Mutations in a nanobody against a HicA family toxin

The target is a type II toxin-antitoxin system HicA family toxin from Acidobacteriota.

Target sequence: MSLTEKQKRLLRTIVAEPAMADAKFGELQRLLTALGAKSIRGESGQMAFALPDGVLLALSWPNSQDAVRGYQLASLSQALRRAGLAEK

Starting nanobody, numbered sequentially along the chain: QVQLVESGGGLVQAGDSLRLSCAASGRTSSSDSTGWFRQALGKEREFVAVIIGIDGRTYYTDSVKGRFTISRDNAKNTVYLQMNSLKPEDTAVYYCARKPADSDPNVIFFGTTAYWGQGTQVTVSS

Predicted starting complex, target first:
Amino acid sequence: MSLTEKQKRLLRTIVAEPAMADAKFGELQRLLTALGAKSIRGESGQMAFALPDGVLLALSWPNSQDAVRGYQLASLSQALRRAGLAEK
Amino acid sequence: QVQLVESGGGLVQAGDSLRLSCAASGRTSSSDSTGWFRQALGKEREFVAVIIGIDGRTYYTDSVKGRFTISRDNAKNTVYLQMNSLKPEDTAVYYCARKPADSDPNVIFFGTTAYWGQGTQVTVSS
Repeated sequence: MSLTEKQKRLLRTIVAEPAMADAKFGELQRLLTALGAKSIRGESGQMAFALPDGVLLALSWPNSQDAVRGYQLASLSQALRRAGLAEK
Repeated sequence: QVQLVESGGGLVQAGDSLRLSCAASGRTSSSDSTGWFRQALGKEREFVAVIIGIDGRTYYTDSVKGRFTISRDNAKNTVYLQMNSLKPEDTAVYYCARKPADSDPNVIFFGTTAYWGQGTQVTVSS
């Protein structure tokens, strides 16, 4: 897995201080894909990501240009820790 | 404590259908989420499908979308995976996993905190 410097900073911020992270849904999808997650489209406005170790993260996904909401970033931080991806 | 028993696997030909069952016993809730995973020989276990207990949303990995359907019967405490149009690449041991609802409905952890069945073999010959 090869992350850009911007992606590394975003990952560290999400893991350490999700309330301080700032990302759009498109940036989040690109980060998760670079970490090896599989994107799964759900019904309208929903997306899930399959992460290692049986972790599934389900998110409302209104628009790739919209900012990811704080509670979603907190959920993502938890999912990354559980999947063993927090140290990248 | 929860026990899960998968059944319904077998040897079939490409194009055939099978229905897998995941029967749960013990202390369960209709709010529990259930997922199906599979592991082909020499590969890591992969996500196949999930039904989310609290709202019934379903998600499928891309390679099975349109062919597989996950469903549940809360009265029988059983979750099913209907597998249509089977392909040789669907050959694997299929596992069900059941996870009690968490405080965060957006995150489902099927790892060490979930209950896992013993697996059922599905073999699809061409």

All structures and outcomes here are predictions drawn from modeled interfaces, not measurements.

Trial 1. The binder mutation p.Asn106Asp, in CDR3, leaves predicted affinity about level with the parent, the best design so far. Both residues form a backbone-to-backbone hydrogen bond with target Ala58, a bond that needs no particular side chain. Aspartate also packs against target Leu59, to no evident benefit. The parent stays.

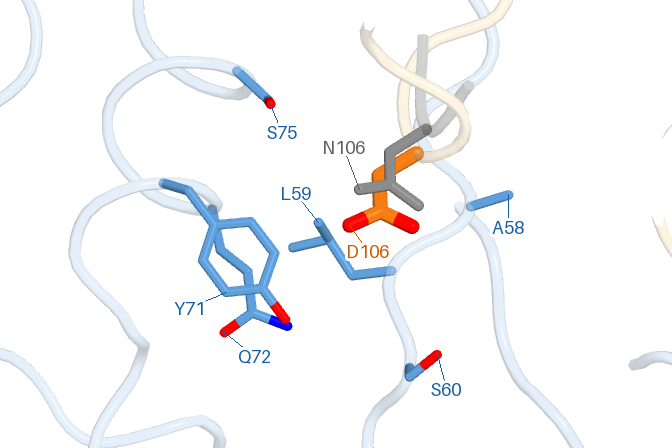
The p.Asn106Asp site near target Ala58 and Leu59, with the old side chain gray, the new one orange and target residues blue. Each close-up shows one of several predicted models, with close polar atoms joined by dashes; a bond that most other predictions lack is treated as absent in the text.

Trial 2. With p.Ile108Phe in CDR3, predicted affinity holds steady. Phenylalanine, like isoleucine, packs against target Leu56 and pairs with its backbone. Either hydrophobic side chain seems to serve, and the parent is kept.

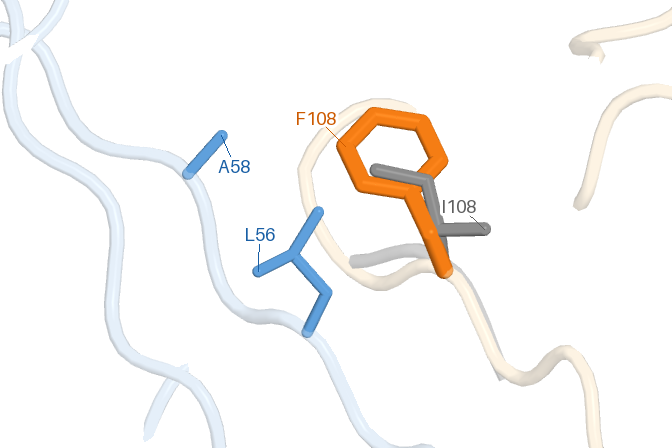
The p.Ile108Phe site with target Leu56 and Ala58.

Trial 3. The CDR2 mutation p.Tyr59Asn is predicted to bind more weakly and is dropped. The parent's tyrosine lies across target Ile40, Gly42, Met47, Ala48 and Ala58, while the variant has no reliable pose. A short polar amide probably cannot cover this broad, largely nonpolar strand surface.

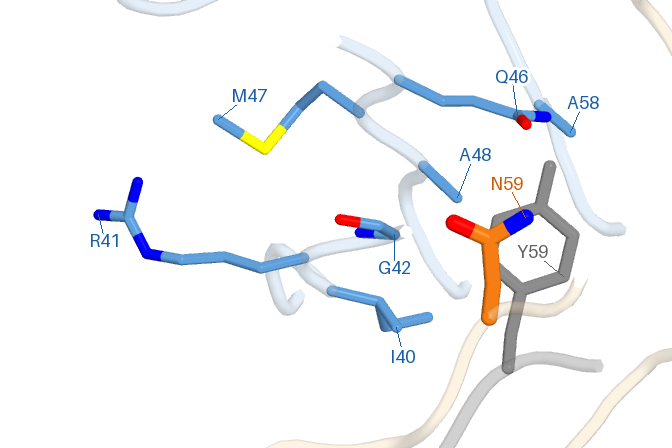
The p.Tyr59Asn site with target Ile40, Gly42, Met47, Ala48 and Ala58.

Trial 4. Introducing p.Phe109Asn into CDR3 makes no appreciable difference in silico. Asparagine takes over the ring's packing against target Val55 and Arg82, although binder Phe110 stops packing on target Gly54. An aromatic side chain appears dispensable at position 109. The parent remains.

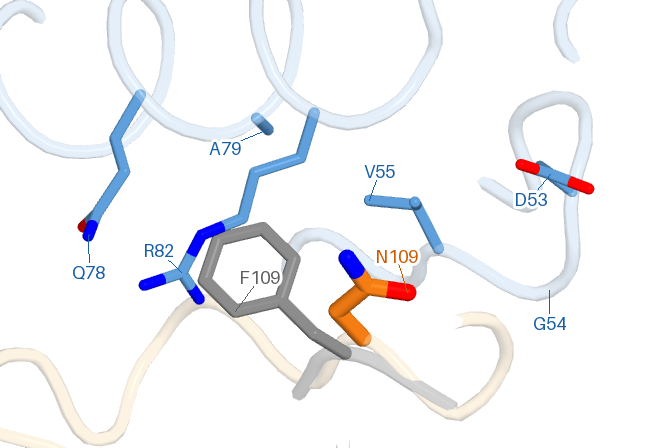
The p.Phe109Asn site with target Val55 and Arg82.

Trial 5. The CDR3 variant p.Thr113Val is predicted to bind about as tightly as the parent and is not adopted. Threonine has no consistent contact with the target, and valine only grazes target Arg82. The position is probably too peripheral for this exchange to matter.

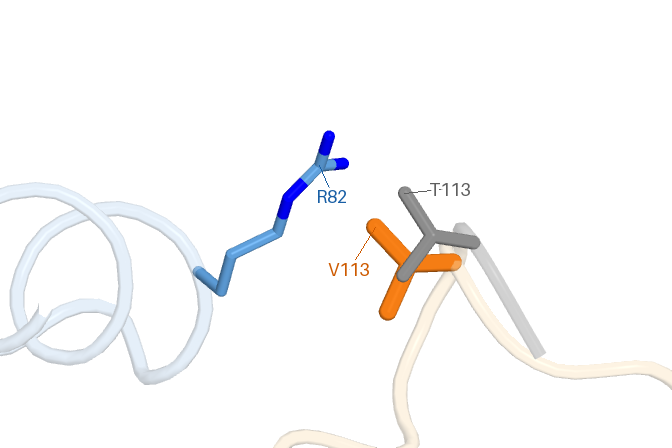
The p.Thr113Val site near target Arg82, with the old binder superimposed on the new pose.

Trial 6. Predicted affinity is essentially unchanged by p.Arg57Lys in CDR2. Arginine donates a hydrogen bond to target Gln46, whereas lysine simply rests against it. That bond seems to add little over a contact from another long, basic side chain, and the parent stays.

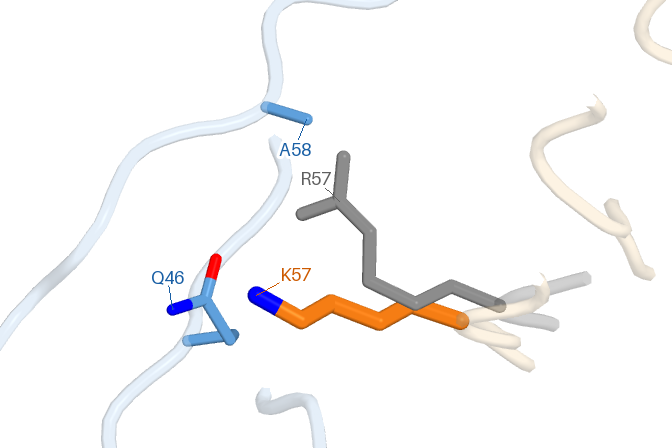
The p.Arg57Lys site with target Gln46 and Ala58.

Trial 7. With p.Phe109Lys in CDR3, predicted affinity rises. Phenylalanine packs on target Val55 and Arg82. Lysine keeps the Val55 contact, packs and forms a salt bridge with target Asp53, and hydrogen-bonds to the Arg82 backbone. Since asparagine makes no difference here, the gain plausibly comes from lysine's reach and charged tip. Other contacts shift too: binder Arg57 gains a hydrogen bond to the target Ala58 backbone, while binder Phe47 and Phe110 lose some packing. This variant becomes the parent.

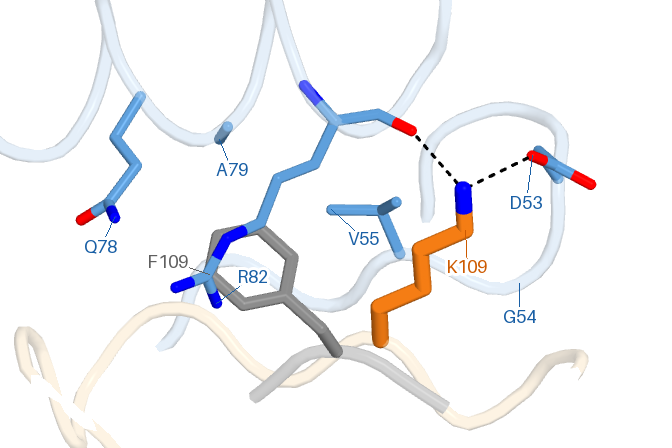
The p.Phe109Lys site with target Asp53, Val55 and Arg82.

Trial 8. The CDR3 mutation p.Asn106Leu underperforms badly in silico and is discarded. Asparagine pairs with the backbone of target Ala58 and packs on target Leu59, but the leucine variant cannot be placed with confidence. Although similar in size, leucine is wholly nonpolar and may fit poorly beside the polar backbone of a strand edge.

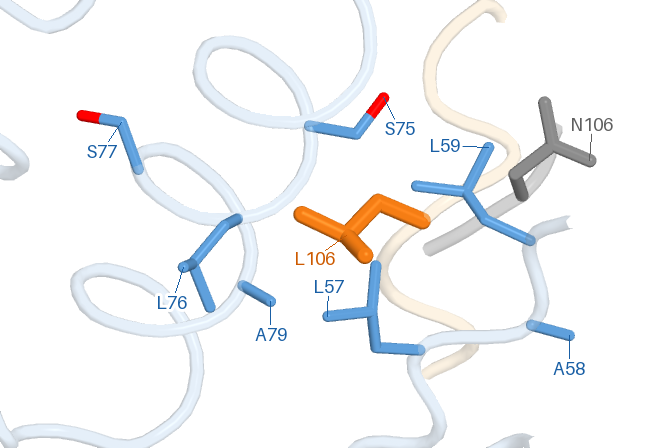
The p.Asn106Leu site near target Ala58 and Leu59, with the variant superimposed on the parent's pose.

Trial 9. Predicted affinity falls with p.Tyr59Val in CDR2. Tyrosine in this parent covers target Gly42, Gln46, Met47, Ala48 and Ala58, and no dependable pose emerges with valine. Hydrophobicity alone seems insufficient, perhaps because valine lacks the ring's reach and flat face. Tyrosine stays.

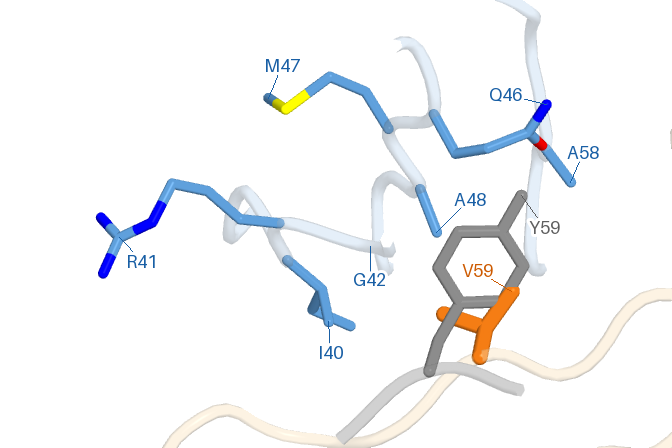
The p.Tyr59Val site with target Gly42, Gln46, Met47, Ala48 and Ala58.

Trial 10. The variant carrying p.Val107Glu in CDR3 is predicted to bind more weakly and is set aside. Valine sits against Ser75, Ala79 and Arg82 on a target helix, and its backbone hydrogen-bonds to Arg82. The glutamate variant's pose is uncertain. Despite the nearby arginine, a long, charged side chain probably suits this close packing poorly.

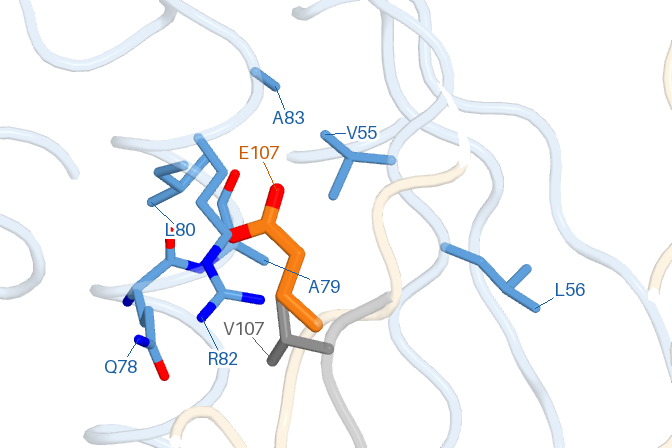
The p.Val107Glu site near target Ala79 and Arg82, with the variant superimposed on the parent's pose.

Trial 11. The CDR3 mutation p.Asp104Tyr makes predicted affinity rise sharply. Aspartate touches and hydrogen-bonds to target Ser75 alone. Tyrosine gives up that bond but spreads across Ala74, Ser75 and Gln78 on the same helix, and the wider coverage likely outweighs the loss. Nearby, binder Asn106 gains packing on target Ala58, while binder Ile108 loses its packing on target Leu56. The new parent carries Tyr104 and Lys109.

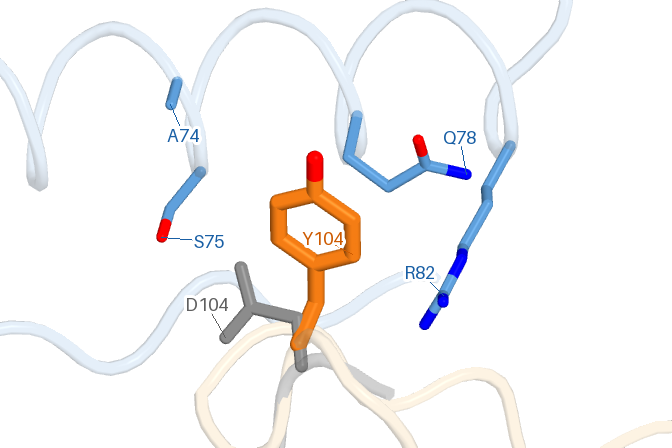
The p.Asp104Tyr site with target Ala74, Ser75 and Gln78.

Trial 12. With p.Asn106Arg in CDR3, the design is predicted to bind far more weakly. Arginine retains the backbone bond and packing with target Ala58 but loses target Leu59. Binder Ile52 and Arg57 also lose their contacts with Ala58, the latter bonding to target Gln46 instead. The long cation may unsettle its neighbors, and an intact backbone bond is evidently not enough. The parent is retained.

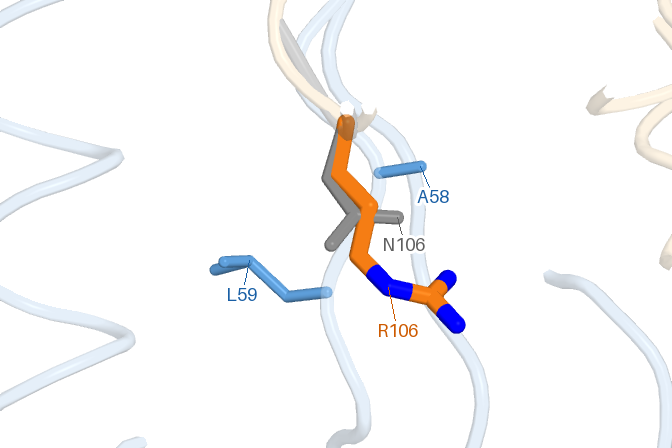
The p.Asn106Arg site with target Ala58 and Leu59.

Trial 13. Predicted affinity falls steeply with p.Tyr59Lys in CDR2, so the parent stands. The ring's packing on target Ile40, Gly42, Ala48 and Ala58 gives way to an unreliable pose. Lysine has length, but its narrow chain and charge are presumably ill matched to this nonpolar patch.

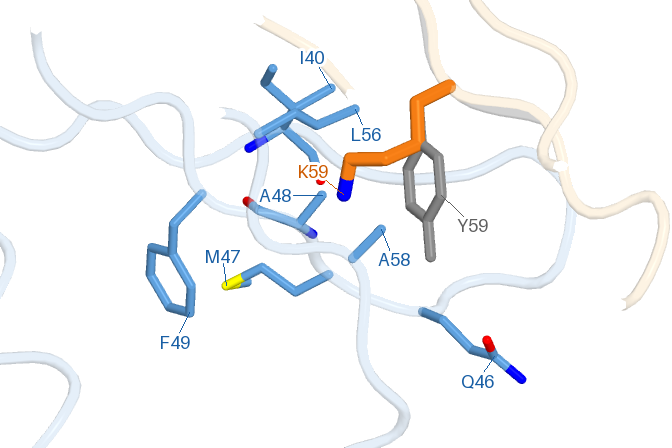
The p.Tyr59Lys site near target Ile40, Ala48 and Ala58, with the variant superimposed on the parent's pose.

Trial 14. The CDR3 variant p.Asp102Gln underperforms the parent in silico and is not kept. Aspartate forms a salt bridge with target Arg82, which glutamine merely brushes. The lost charge is a likely cause, though this mutation also lengthens the side chain.

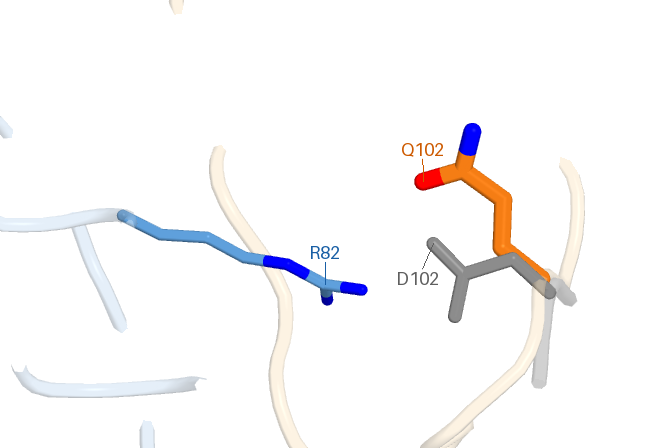
The p.Asp102Gln site with target Arg82.

Trial 15. With p.Phe110Trp in CDR3, the design outperforms the parent in silico. Phenylalanine in this parent makes only slight contact with target Gly54, whereas tryptophan restores the backbone-to-backbone hydrogen bond seen in the starting design. Binder Tyr59 adds packing on target Met47, and binder Lys109 loses packing on target Asp53. The indole may help position the loop, but the contacts do not show how. Trp110 joins Tyr104 and Lys109 in the parent.

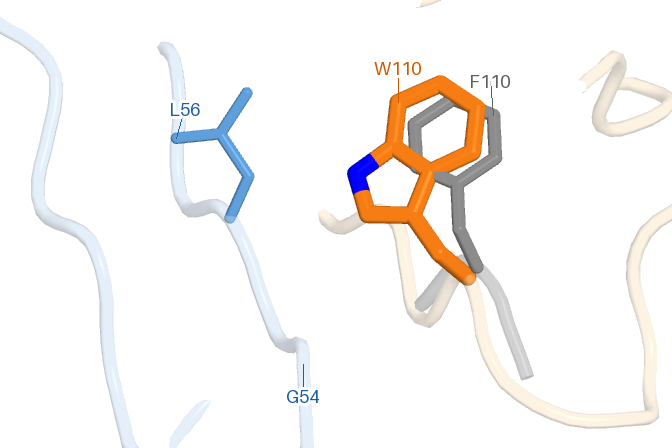
The p.Phe110Trp site with target Gly54 and Leu56.

Trial 16. The CDR2 mutation p.Tyr59Arg is predicted to bind much more weakly and is rejected. Tyrosine now spans target Ile40, Gly42, Gln46, Met47, Ala48 and Ala58 and hydrogen-bonds to Gln46, while arginine yields no trustworthy pose. Taken with asparagine, valine and lysine, this suggests that the patch needs a broad, uncharged ring.

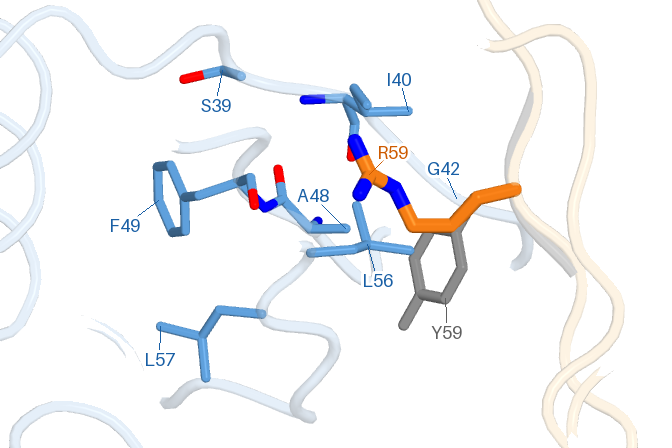
The p.Tyr59Arg site near target Ile40, Gly42 and Ala48, with the variant superimposed on the parent's pose.

Trial 17. Under p.Asp102Asn in CDR3, predicted affinity falls. The salt bridge to target Arg82 dwindles to a faint contact, and binder Val107 loses both its packing and its backbone hydrogen bond with that arginine. Because asparagine is close to aspartate in shape, the result points to charge, which may hold Arg82 in place for Val107. Aspartate stays.

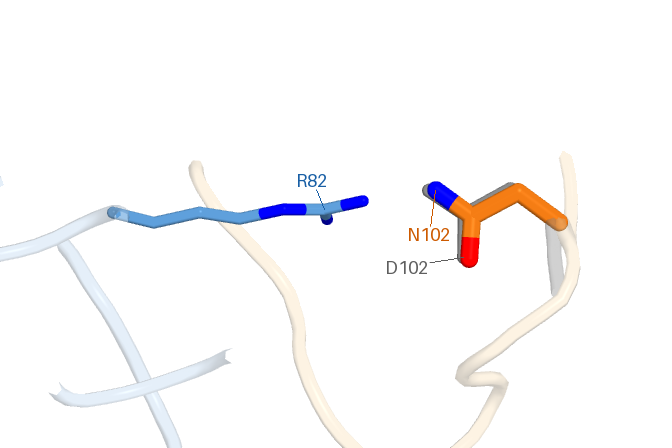
The p.Asp102Asn site with target Arg82.

Trial 18. On the present parent, p.Asn106Asp in CDR3 underperforms in silico and is dropped. Aspartate preserves the backbone bond with target Ala58 but lacks asparagine's packing on target Ala58 and Leu59. The same mutation is neutral in trial 1, where asparagine has no such packing to lose, so its cost seems to depend on the surrounding design.

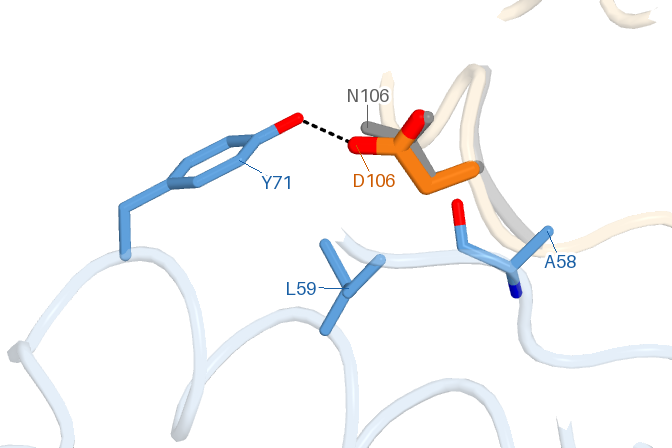
The p.Asn106Asp site with target Ala58 and Leu59.

The best design overall is the one from trial 15, combining p.Asp104Tyr, p.Phe109Lys and p.Phe110Trp. Its interface is modeled with confidence, and it is predicted to bind far more tightly than the starting nanobody.

Final sequence: QVQLVESGGGLVQAGDSLRLSCAASGRTSSSDSTGWFRQALGKEREFVAVIIGIDGRTYYTDSVKGRFTISRDNAKNTVYLQMNSLKPEDTAVYYCARKPADSYPNVIKWGTTAYWGQGTQVTVSS

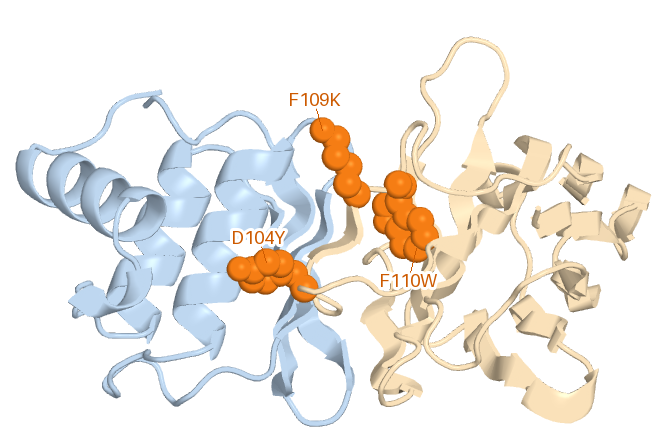
The final complex, with the target pale blue, the binder pale orange and side chains that differ from the start as orange spheres.

Against this target, the predictions favor a CDR3 that pairs its backbone with target Gly54, Leu56 and Ala58 through binder positions 110, 108 and 106. Tryptophan is preferred to phenylalanine at 110, and either isoleucine or phenylalanine serves at 108 in the starting design. Position 106 favors the compact, neutral, polar asparagine. Along the target helix, the models favor tyrosine at binder position 104 over Ser75 and Gln78, a small hydrophobic residue at 107 against Ala79, and aspartate at 102 opposite Arg82. Lysine at 109 packs on target Val55 and reaches the Arg82 backbone, though its salt bridge to target Asp53 is absent from the final model. In CDR2, Tyr59 is favored to cover the target strand surface around Ile40, Gly42 and Ala48.

The predictions argue against small or positively charged replacements for binder Tyr59, neutral amides at 102 and glutamate at 107. At 106, they disfavor leucine and arginine, and also aspartate once the surrounding mutations are in place.